# An antibody Fv against a bacterial DUF4258 domain-containing protein

The binder covers a surface of the DUF4258 domain-containing protein made mostly of loops, where prolines, phenylalanines and isoleucines form a hydrophobic patch bordered by charged residues.

Target sequence: MEINEIRQAFTEKRFRYTKHSLEQRINRHISSEEIEQAILNGEIIEDYPSDKYGPSCLVYGKTKEDRSLHIQVAFFPIISIVTVYEPNADRWINNKIRR

Starting Fv: VH: QVQLVQSGAEVKKPGSSVKVSCKASGGTFSKYFISWVRQAPGQGLEYLGYIYPKSGGTNYNEKFKGRVTITADKSTSTAYMELSSLRSEDTAVYYCARQTPAYLTGDFGLDVWGQGTMVTVSS VL: DVVMTQSPLSLPVTLGQPASISCRSSQSSEFDSDETLLNWFQQRPGQSPRRLIYKVSNRASGVPDRFSGSGSGTDFTLKISRVEAEDVGVYYCMQDEHVINTFGQGTKLEIK

Here is the predicted structure of the unmutated complex.
């Protein structure tokens, strides 16, 4: 689970969305371009080795417009975006550390 | 080339446990998933679960949850499957197989299989 | 969870003739991908399974071009254009869309 493997998959367009994350993206007005920007400039802040979508991680990154995103990325069997949202300060310190 | 070599056949009594090993050679063990599949005599294939050796993360088929444990030792490139509380219907050939994530190659899925380990549970 | 149903379960075929095996999934994909992670395996007598097809229609390395896969949604097909004696064995479809993979029941191909 290395960030560079995730970045490469996104650069090569080798990823997909769950139907849930696609709905979240639309409802939260997060474009696919913003997700890619956040991935390419982001870092892994949590690991979920036994998640229901398989091994996954949480990526924190910023868009070109300085919008902060959290993107949960599952690796198995294909890189999949399973959740996307803007972090809430009520739950996160500096967008990186879970309260 | 990547090979998966499994431990030898076992004969067990009901109520006991079995631990099958799967040693990988070639390739980078920690980058791939090791899955376990079984086949009862004359029957089809049944998926048990997997381990991701890099993280130690596992997931199990609910049918076997509570009885199956999958582990890995990165230093020896070996995965293990332990099945407890054995019953006669657990008699099967147990296979390990490597799953290559699609982001590593254009190929993925259960691309390399071990030779199988016959486990016989007899009363 | 996801049930994969194959038909036929037994397939006697004359050498040199085509064969076709059907696989149906009980659920459609939860993903927005055009590609379904549907695989086909061959198990010859006394051997471990071997992968033939991945992602519906892609032949694995070393698989002869007489094998082809097709399908979409919940319905998938493996075809052998000209059956050879070495093709005897059991064929399985498997979904790889979910964390726990599931196999079809198998289709036993025999030369009649």
């Amino acid at each position: 689970m290395e960030i560079n493997e995730i970045r490469q998959a996104f650069t090569e367009k080798r990823f997909r969305y769950t139907k849930h994350s696609l709905e979240q993206r639309i409802n939260r007005h997060i474009s696919s371009e913003e997700i890619e920007q956040a991935i390419l400039n982001g870092e892994i802040i949590e690991d979920y080795p036994s998640d229901k979508y398989g091994p996954s991680c949480l990526v924190y990154g910023k868009t070109k417009e300085d919008r902060s995103l959290h993107i949960q990325v599952a690796f198995f069997p294909i890189i999949s975006i399973v959740t996307v949202y803007e972090p809430n300060a009520d739950r996160w310190i500096n967008n990186k550390i879970r309260r | 080339q990547v090979q998966l070599v499994q431990s030898g056949a076992e004969v067990k009594k009901p109520g006991s446990s079995v631990k099958v090993s799967c040693k990988a050679s070639g390739g980078t063990f920690s980058k791939y998933f090791i899955s376990w599949v079984r086949q009862a005599p004359g029957q089809g294939l049944e998926y048990l679960g997997y381990i991701y050796p890099k993280s130690g993360g596992t997931n199990y088929n609910e049918k076997f949850k509570g009885r199956v444990t999958i582990t890995a030792d990165k230093s020896t490139s070996t995965a293990y499957m332990e099945l407890s509380s054995l019953r006669s219907e657990d008699t099967a050939v147990y296979y390990c197989a490597r799953q290559t994530p699609a982001y590593l190659t254009g190929d993925f899925g259960l691309d390399v299989w071990g030779q199988g380990t016959m486990v016989t549970v007899s009363s | 969870d996801v049930v994969m149903t194959q038909s036929p379960l037994s397939l006697p075929v004359t050498l040199g003739q085509p064969a076709s095996i059907s696989c149906r999934s009980s659920q459609s994909s939860e993903f927005d991908s055009d590609e379904t992670l549907l695989n086909w395996f061959q198990q010859r007598p006394g051997q471990s399974p071997r992968r033939l097809i991945y992602k519906v229609s892609n032949r694995a390395s070393g698989v002869p071009d007489r094998f082809s896969g097709s399908g979409s949604g919940t319905d998938f097909t493996l075809k052998i254009s000209r059956v050879e004696a070495e093709d005897v064995g059991v064929y399985y479809c498997m979904q790889d869309e979910h964390v726990i993979n599931t196999f079809g029941q198998g289709t036993k191909l025999e030369i009649k």

Heavy-chain aromatic residues rest on target Pro55 and the stretch from Phe75 to Ile79, while light-chain CDR-L1 follows target Arg16 to Lys19. Numbering is sequential along each chain. All structures and binding effects here are computed and remain to be tested experimentally. Each variant is built on and compared with the template, the best design so far.

## The hydrophobic patch and its rim

Phenylalanine in place of heavy-chain Lys54 leaves the prediction essentially unchanged and is not kept. A salt bridge to target Glu2 gives way to packing against Met1 and Glu2, apparently an even exchange.

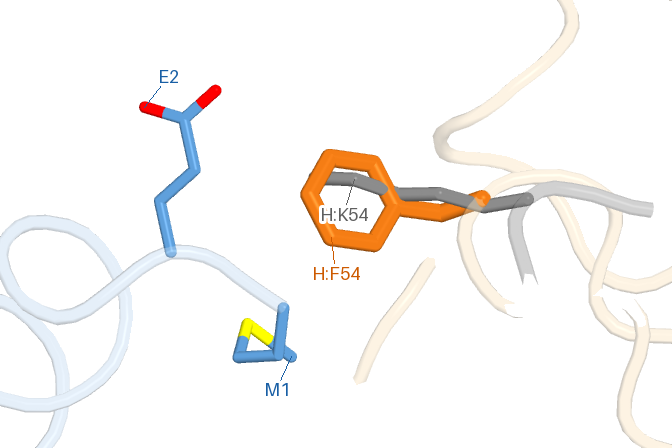
Phenylalanine (orange) in place of heavy-chain Lys54 (gray), with target Met1 and Glu2 (blue). Only one of the repeated predictions is pictured each time, with dashes for its possible hydrogen bonds; the description keeps to bonds found in a majority of the models.

With isoleucine in place of light-chain Glu30 and phenylalanine in place of light-chain Leu37, the modelled interface improves greatly, and this variant becomes the template. Ile30 keeps the backbone hydrogen bond with target Lys19, and Phe37, like the leucine, lies against target Pro77 and Ile78. The ring may cover these more fully, or removing a charge may help, but the two effects are not separated.

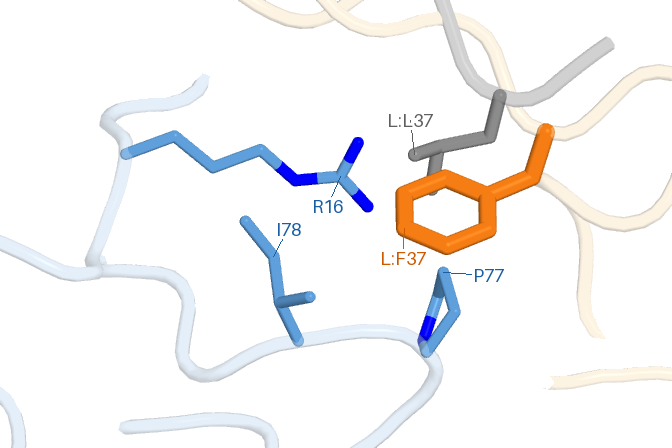
Phenylalanine in place of light-chain Leu37, with target Arg16, Pro77 and Ile78.

A variant with tryptophan in place of heavy-chain Tyr103 and serine in place of light-chain Asp96 comes out ahead in the prediction, and both mutations are carried forward. Trp103 retains target Ile79, trades Glu5, Phe75 and Phe76 for Met1, and hydrogen-bonds through its backbone to target Arg14. Ser96 only grazes target Phe76 and Pro77, but may usefully remove a charge beside them.

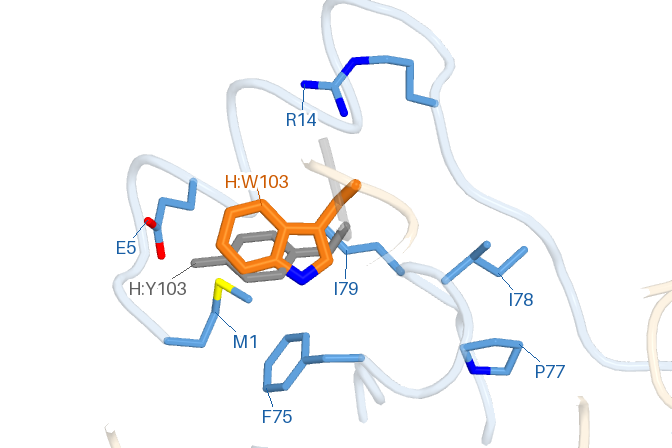
Tryptophan in place of heavy-chain Tyr103, with target Met1, Glu5, Arg14, Phe75 and Ile79.

Methionine in place of heavy-chain Tyr50 has a strongly negative predicted effect. It keeps target Phe76 but loses Pro55, as do heavy-chain Phe33 and Tyr52. The tyrosine may therefore organize an aromatic cluster around that proline.

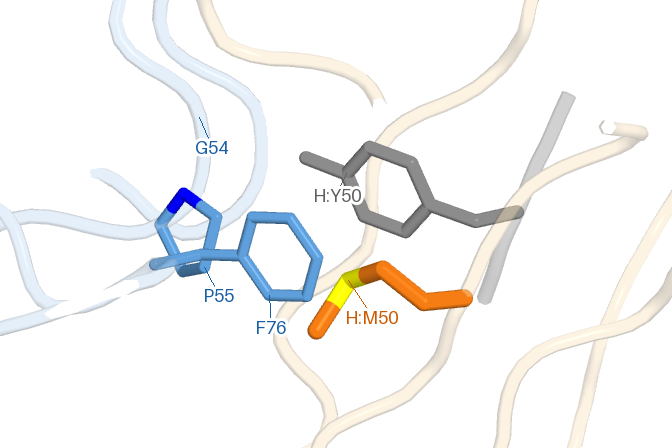
Methionine in place of heavy-chain Tyr50, with target Gly54, Pro55 and Phe76.

Alanine in place of light-chain Asn101 is neutral by the score, so the template stands. The asparagine only brushes target Phe76 and the alanine makes no lasting contact, suggesting a peripheral position.

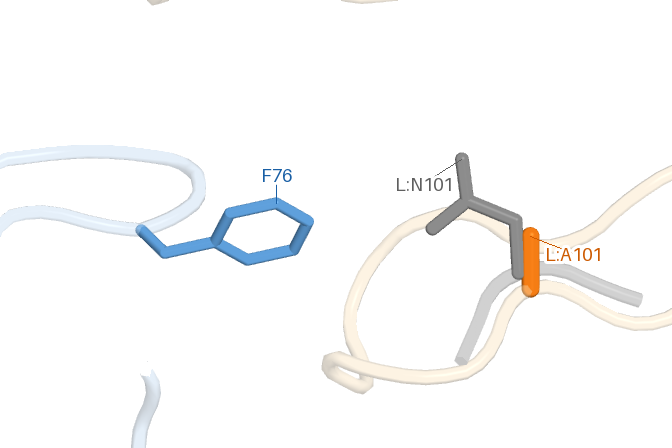
Alanine in place of light-chain Asn101, with target Phe76.

Tyrosine in place of heavy-chain Thr58 comes out level in the prediction and is not adopted. Either residue hydrogen-bonds to target Ser50 through its backbone, and the ring adds no contact.

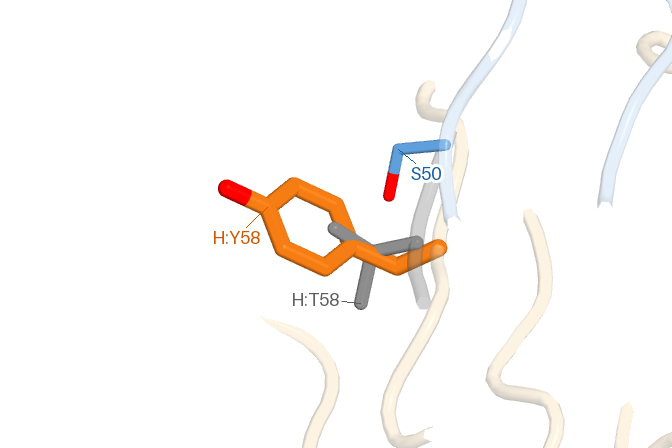
Tyrosine in place of heavy-chain Thr58, with target Ser50.

## CDR-L1 and the heavy-chain loops

With aspartate in place of both light-chain Ser29 and His98, the modelled interface deteriorates. Position 29 loses its backbone hydrogen bond to target Lys19, and position 98 its marginal contact with target Phe76. The nearby lysine forms no salt bridge with the new acid.

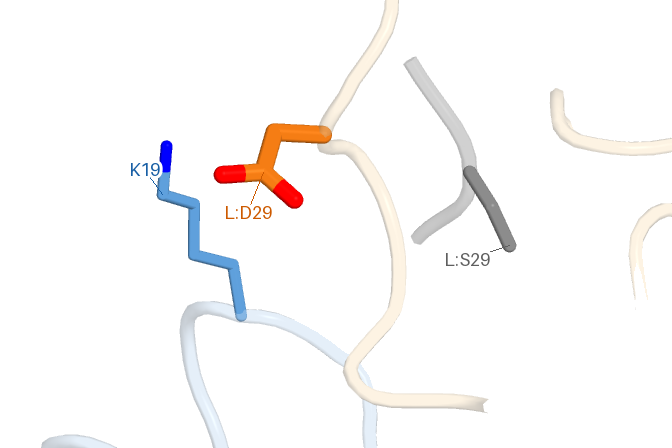
Aspartate in place of light-chain Ser29, with target Lys19 and the old binder overlaid on the new pose.

Arginine in place of heavy-chain Phe108 is inferior by the score. The ring sits against target Phe76 and Pro77, whereas arginine scarcely reaches Pro77. A flexible, charged side chain seems poorly matched to this nonpolar surface.

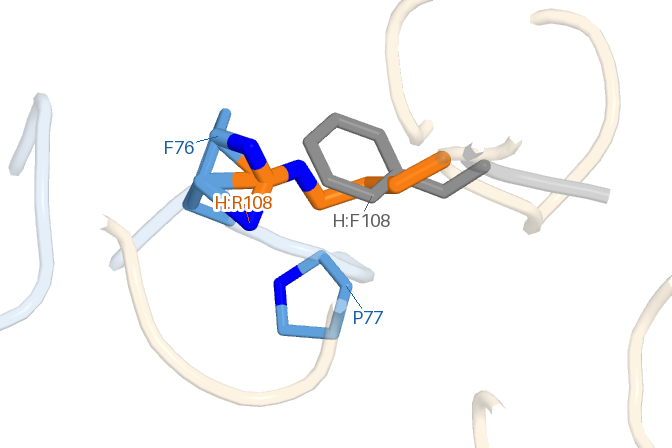
Arginine in place of heavy-chain Phe108, with target Phe76 and Pro77.

For tyrosine in place of heavy-chain Lys54 together with aspartate in place of light-chain Ser29, the predicted effect is negative. The lysine's salt bridge, here to target Glu5, is exchanged for a hydrogen bond to Glu2. Asp29 again lacks the bond to target Lys19, making it the likelier cause.

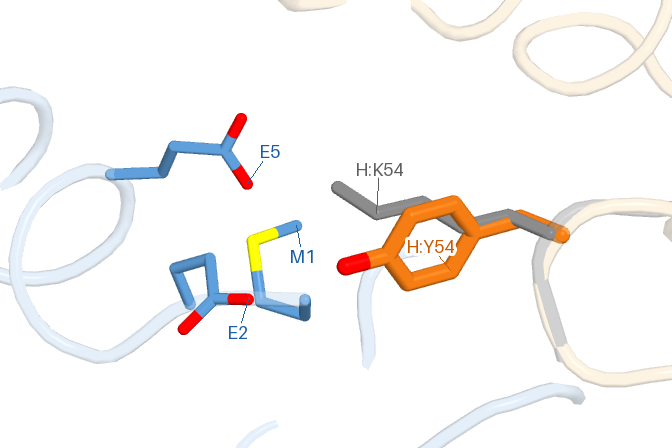
Tyrosine in place of heavy-chain Lys54, with target Met1, Glu2 and Glu5.

Isoleucine in place of light-chain Ser29 comes out behind in the prediction. The bond to target Lys19 disappears even without an added charge. Since that bond uses the binder's backbone, the small serine probably acts by supporting the loop's shape.

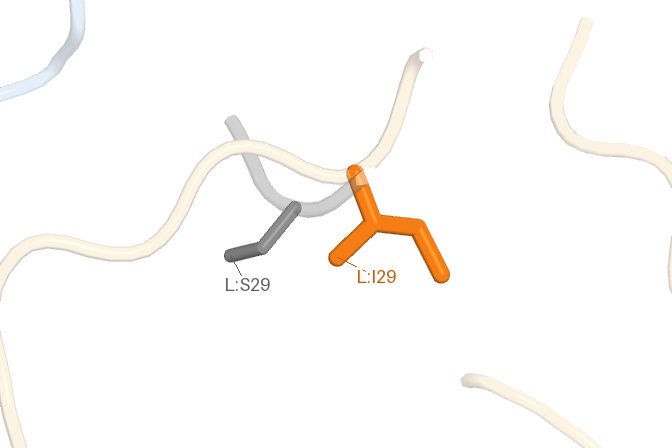
Isoleucine in place of light-chain Ser29, with no target residue near enough to draw.

Tyrosine in place of light-chain Phe31 makes little predicted difference and is not retained. Both rings contact target Thr18, Pro77, Ile78 and Ser80, and tyrosine also reaches Arg16, to no evident benefit.

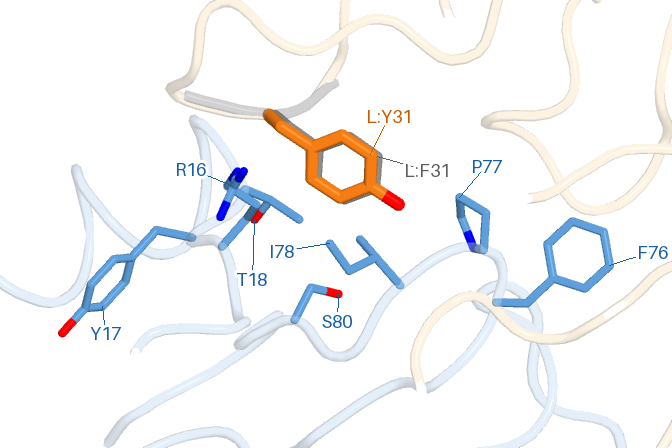
Tyrosine in place of light-chain Phe31, with target Arg16, Thr18, Pro77, Ile78 and Ser80.

Glutamate in place of heavy-chain Ala102 is superior by the score and enters the template. Like alanine, it shares a backbone hydrogen bond with target Pro77 and leans on Ile78. These contacts do not explain the gain.

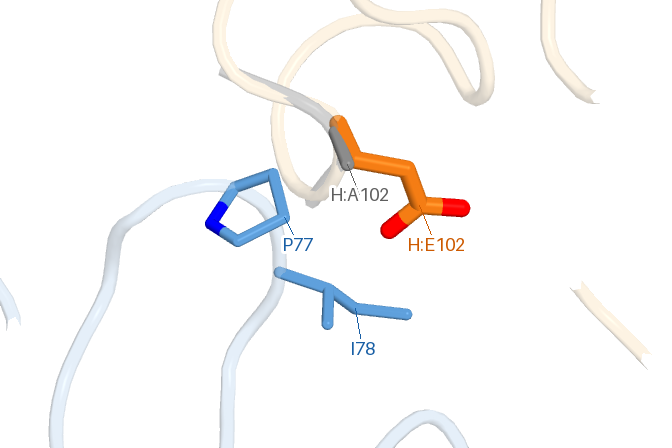
Glutamate in place of heavy-chain Ala102, with target Pro77 and Ile78.

Aspartate in place of heavy-chain Phe108, combined with glutamate in place of light-chain Ile30, falls far behind in the prediction. The binder cannot be placed reliably, so its contacts are unknown. Both mutations turn hydrophobic side chains into acids, and a charge facing target Phe76 and Pro77 is plausibly costly.

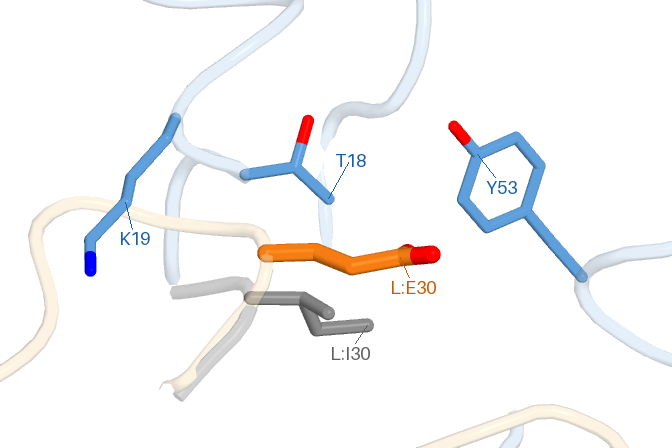
Glutamate in place of light-chain Ile30, overlaid on the earlier design's pose, with target Thr18, Lys19 and Tyr53.

With glutamate in place of light-chain Ser29 and isoleucine in place of light-chain Phe31, the predicted effect is negative. Neither new residue holds a contact. The ring's broad packing is gone, along with the hydrogen bonds from light-chain positions 28 to 30 to target Lys19, suggesting that this part of the loop pulls away.

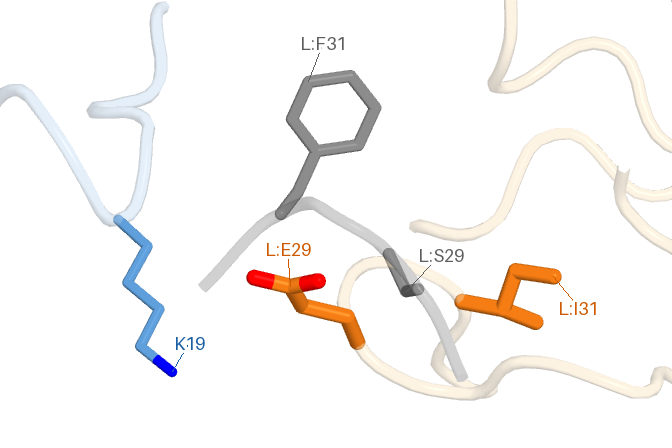
Glutamate in place of light-chain Ser29 and isoleucine in place of Phe31, with target Lys19 and the old binder overlaid on the new pose.

Aspartate in place of heavy-chain Glu102, with tyrosine in place of light-chain Phe31, ranks about level with the template, which is retained. Both conservative mutations preserve their positions' contacts, including those with target Pro77 and Ile78.

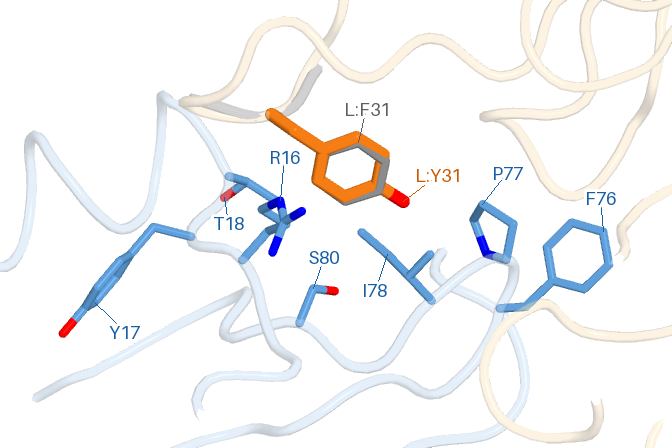
Tyrosine in place of light-chain Phe31, beside target Arg16 to Thr18, Phe76 to Ile78, and Ser80.

## Around the target prolines

With threonine in place of heavy-chain Phe108, the modelled interface deteriorates. Threonine keeps target Pro77 but, like arginine, misses Phe76. This position appears to need a large nonpolar face that spans both.

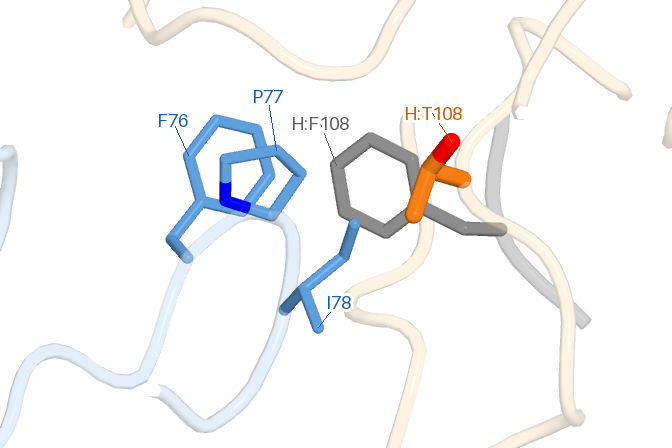
Threonine in place of heavy-chain Phe108, with target Phe76, Pro77 and Ile78.

A variant with serine in place of heavy-chain Tyr50 and tryptophan in place of heavy-chain Glu102 is markedly inferior by the score. Ser50 touches target Phe76, but the aromatic cluster again loses target Pro55. Trp102 spreads over target Arg14 to Arg16 while giving up the backbone bond with Pro77. Either mutation could contribute.

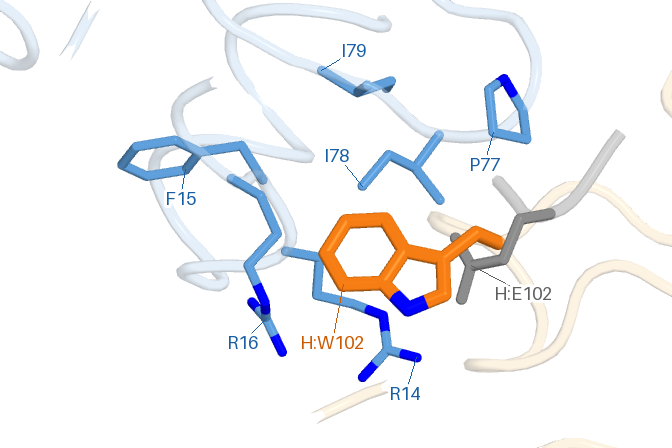
Tryptophan in place of heavy-chain Glu102, with target Arg14 to Arg16 and Pro77 to Ile79.

Histidine in place of heavy-chain Thr58, paired with valine in place of light-chain Ser96, comes out behind in the prediction. His58 moves its backbone bond from target Ser50 to Pro49, and Val96 packs more closely on target Phe76 and Pro77. Heavy-chain Phe33 and Tyr52 meanwhile leave target Pro55, which may outweigh the added packing.

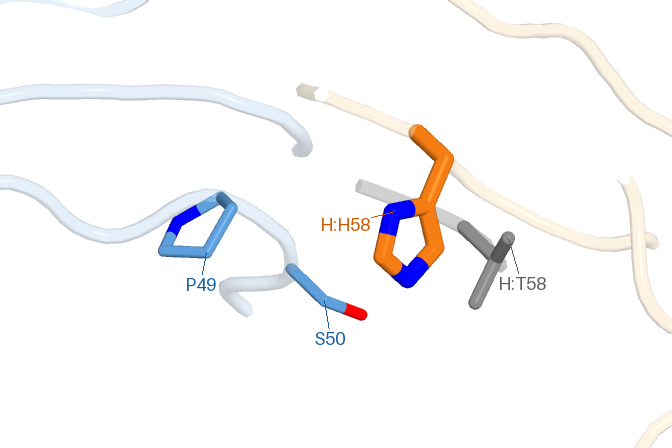
Histidine in place of heavy-chain Thr58, with target Pro49 and Ser50.

## The whole interface

The best design carries light-chain Ile30, Phe37 and Ser96 with heavy-chain Glu102 and Trp103. It comes out far ahead of the start in the prediction, with a confidently modelled interface.

Final Fv: VH: QVQLVQSGAEVKKPGSSVKVSCKASGGTFSKYFISWVRQAPGQGLEYLGYIYPKSGGTNYNEKFKGRVTITADKSTSTAYMELSSLRSEDTAVYYCARQTPEWLTGDFGLDVWGQGTMVTVSS VL: DVVMTQSPLSLPVTLGQPASISCRSSQSSIFDSDETFLNWFQQRPGQSPRRLIYKVSNRASGVPDRFSGSGSGTDFTLKISRVEAEDVGVYYCMQSEHVINTFGQGTKLEIK

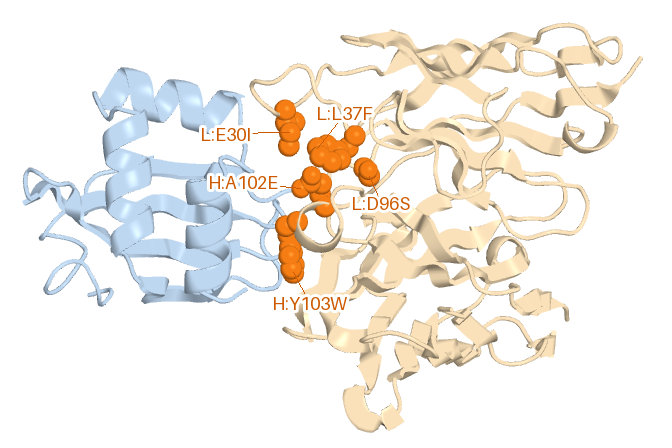
The final complex, with the target pale blue, the binder pale orange and the mutated side chains as orange spheres.

The predictions favor aromatic cover of the hydrophobic patch: heavy-chain Tyr50, alongside Phe33 and Tyr52, on target Pro55; heavy-chain Phe108 on target Phe76 and Pro77; and phenylalanine or tyrosine at light-chain position 31. At the rim, they favor light-chain Ser29, whose backbone bonds to target Lys19, and an acidic residue at heavy-chain position 102. Light-chain Ile30 with Phe37, and heavy-chain Trp103 with light-chain Ser96, are supported only as pairs.

Heavy-chain positions 54 and 58 and light-chain position 101 tolerate the single mutations tried. The predictions disfavor removing the ring at heavy-chain position 50, putting a polar or charged residue at heavy-chain position 108, and enlarging light-chain Ser29.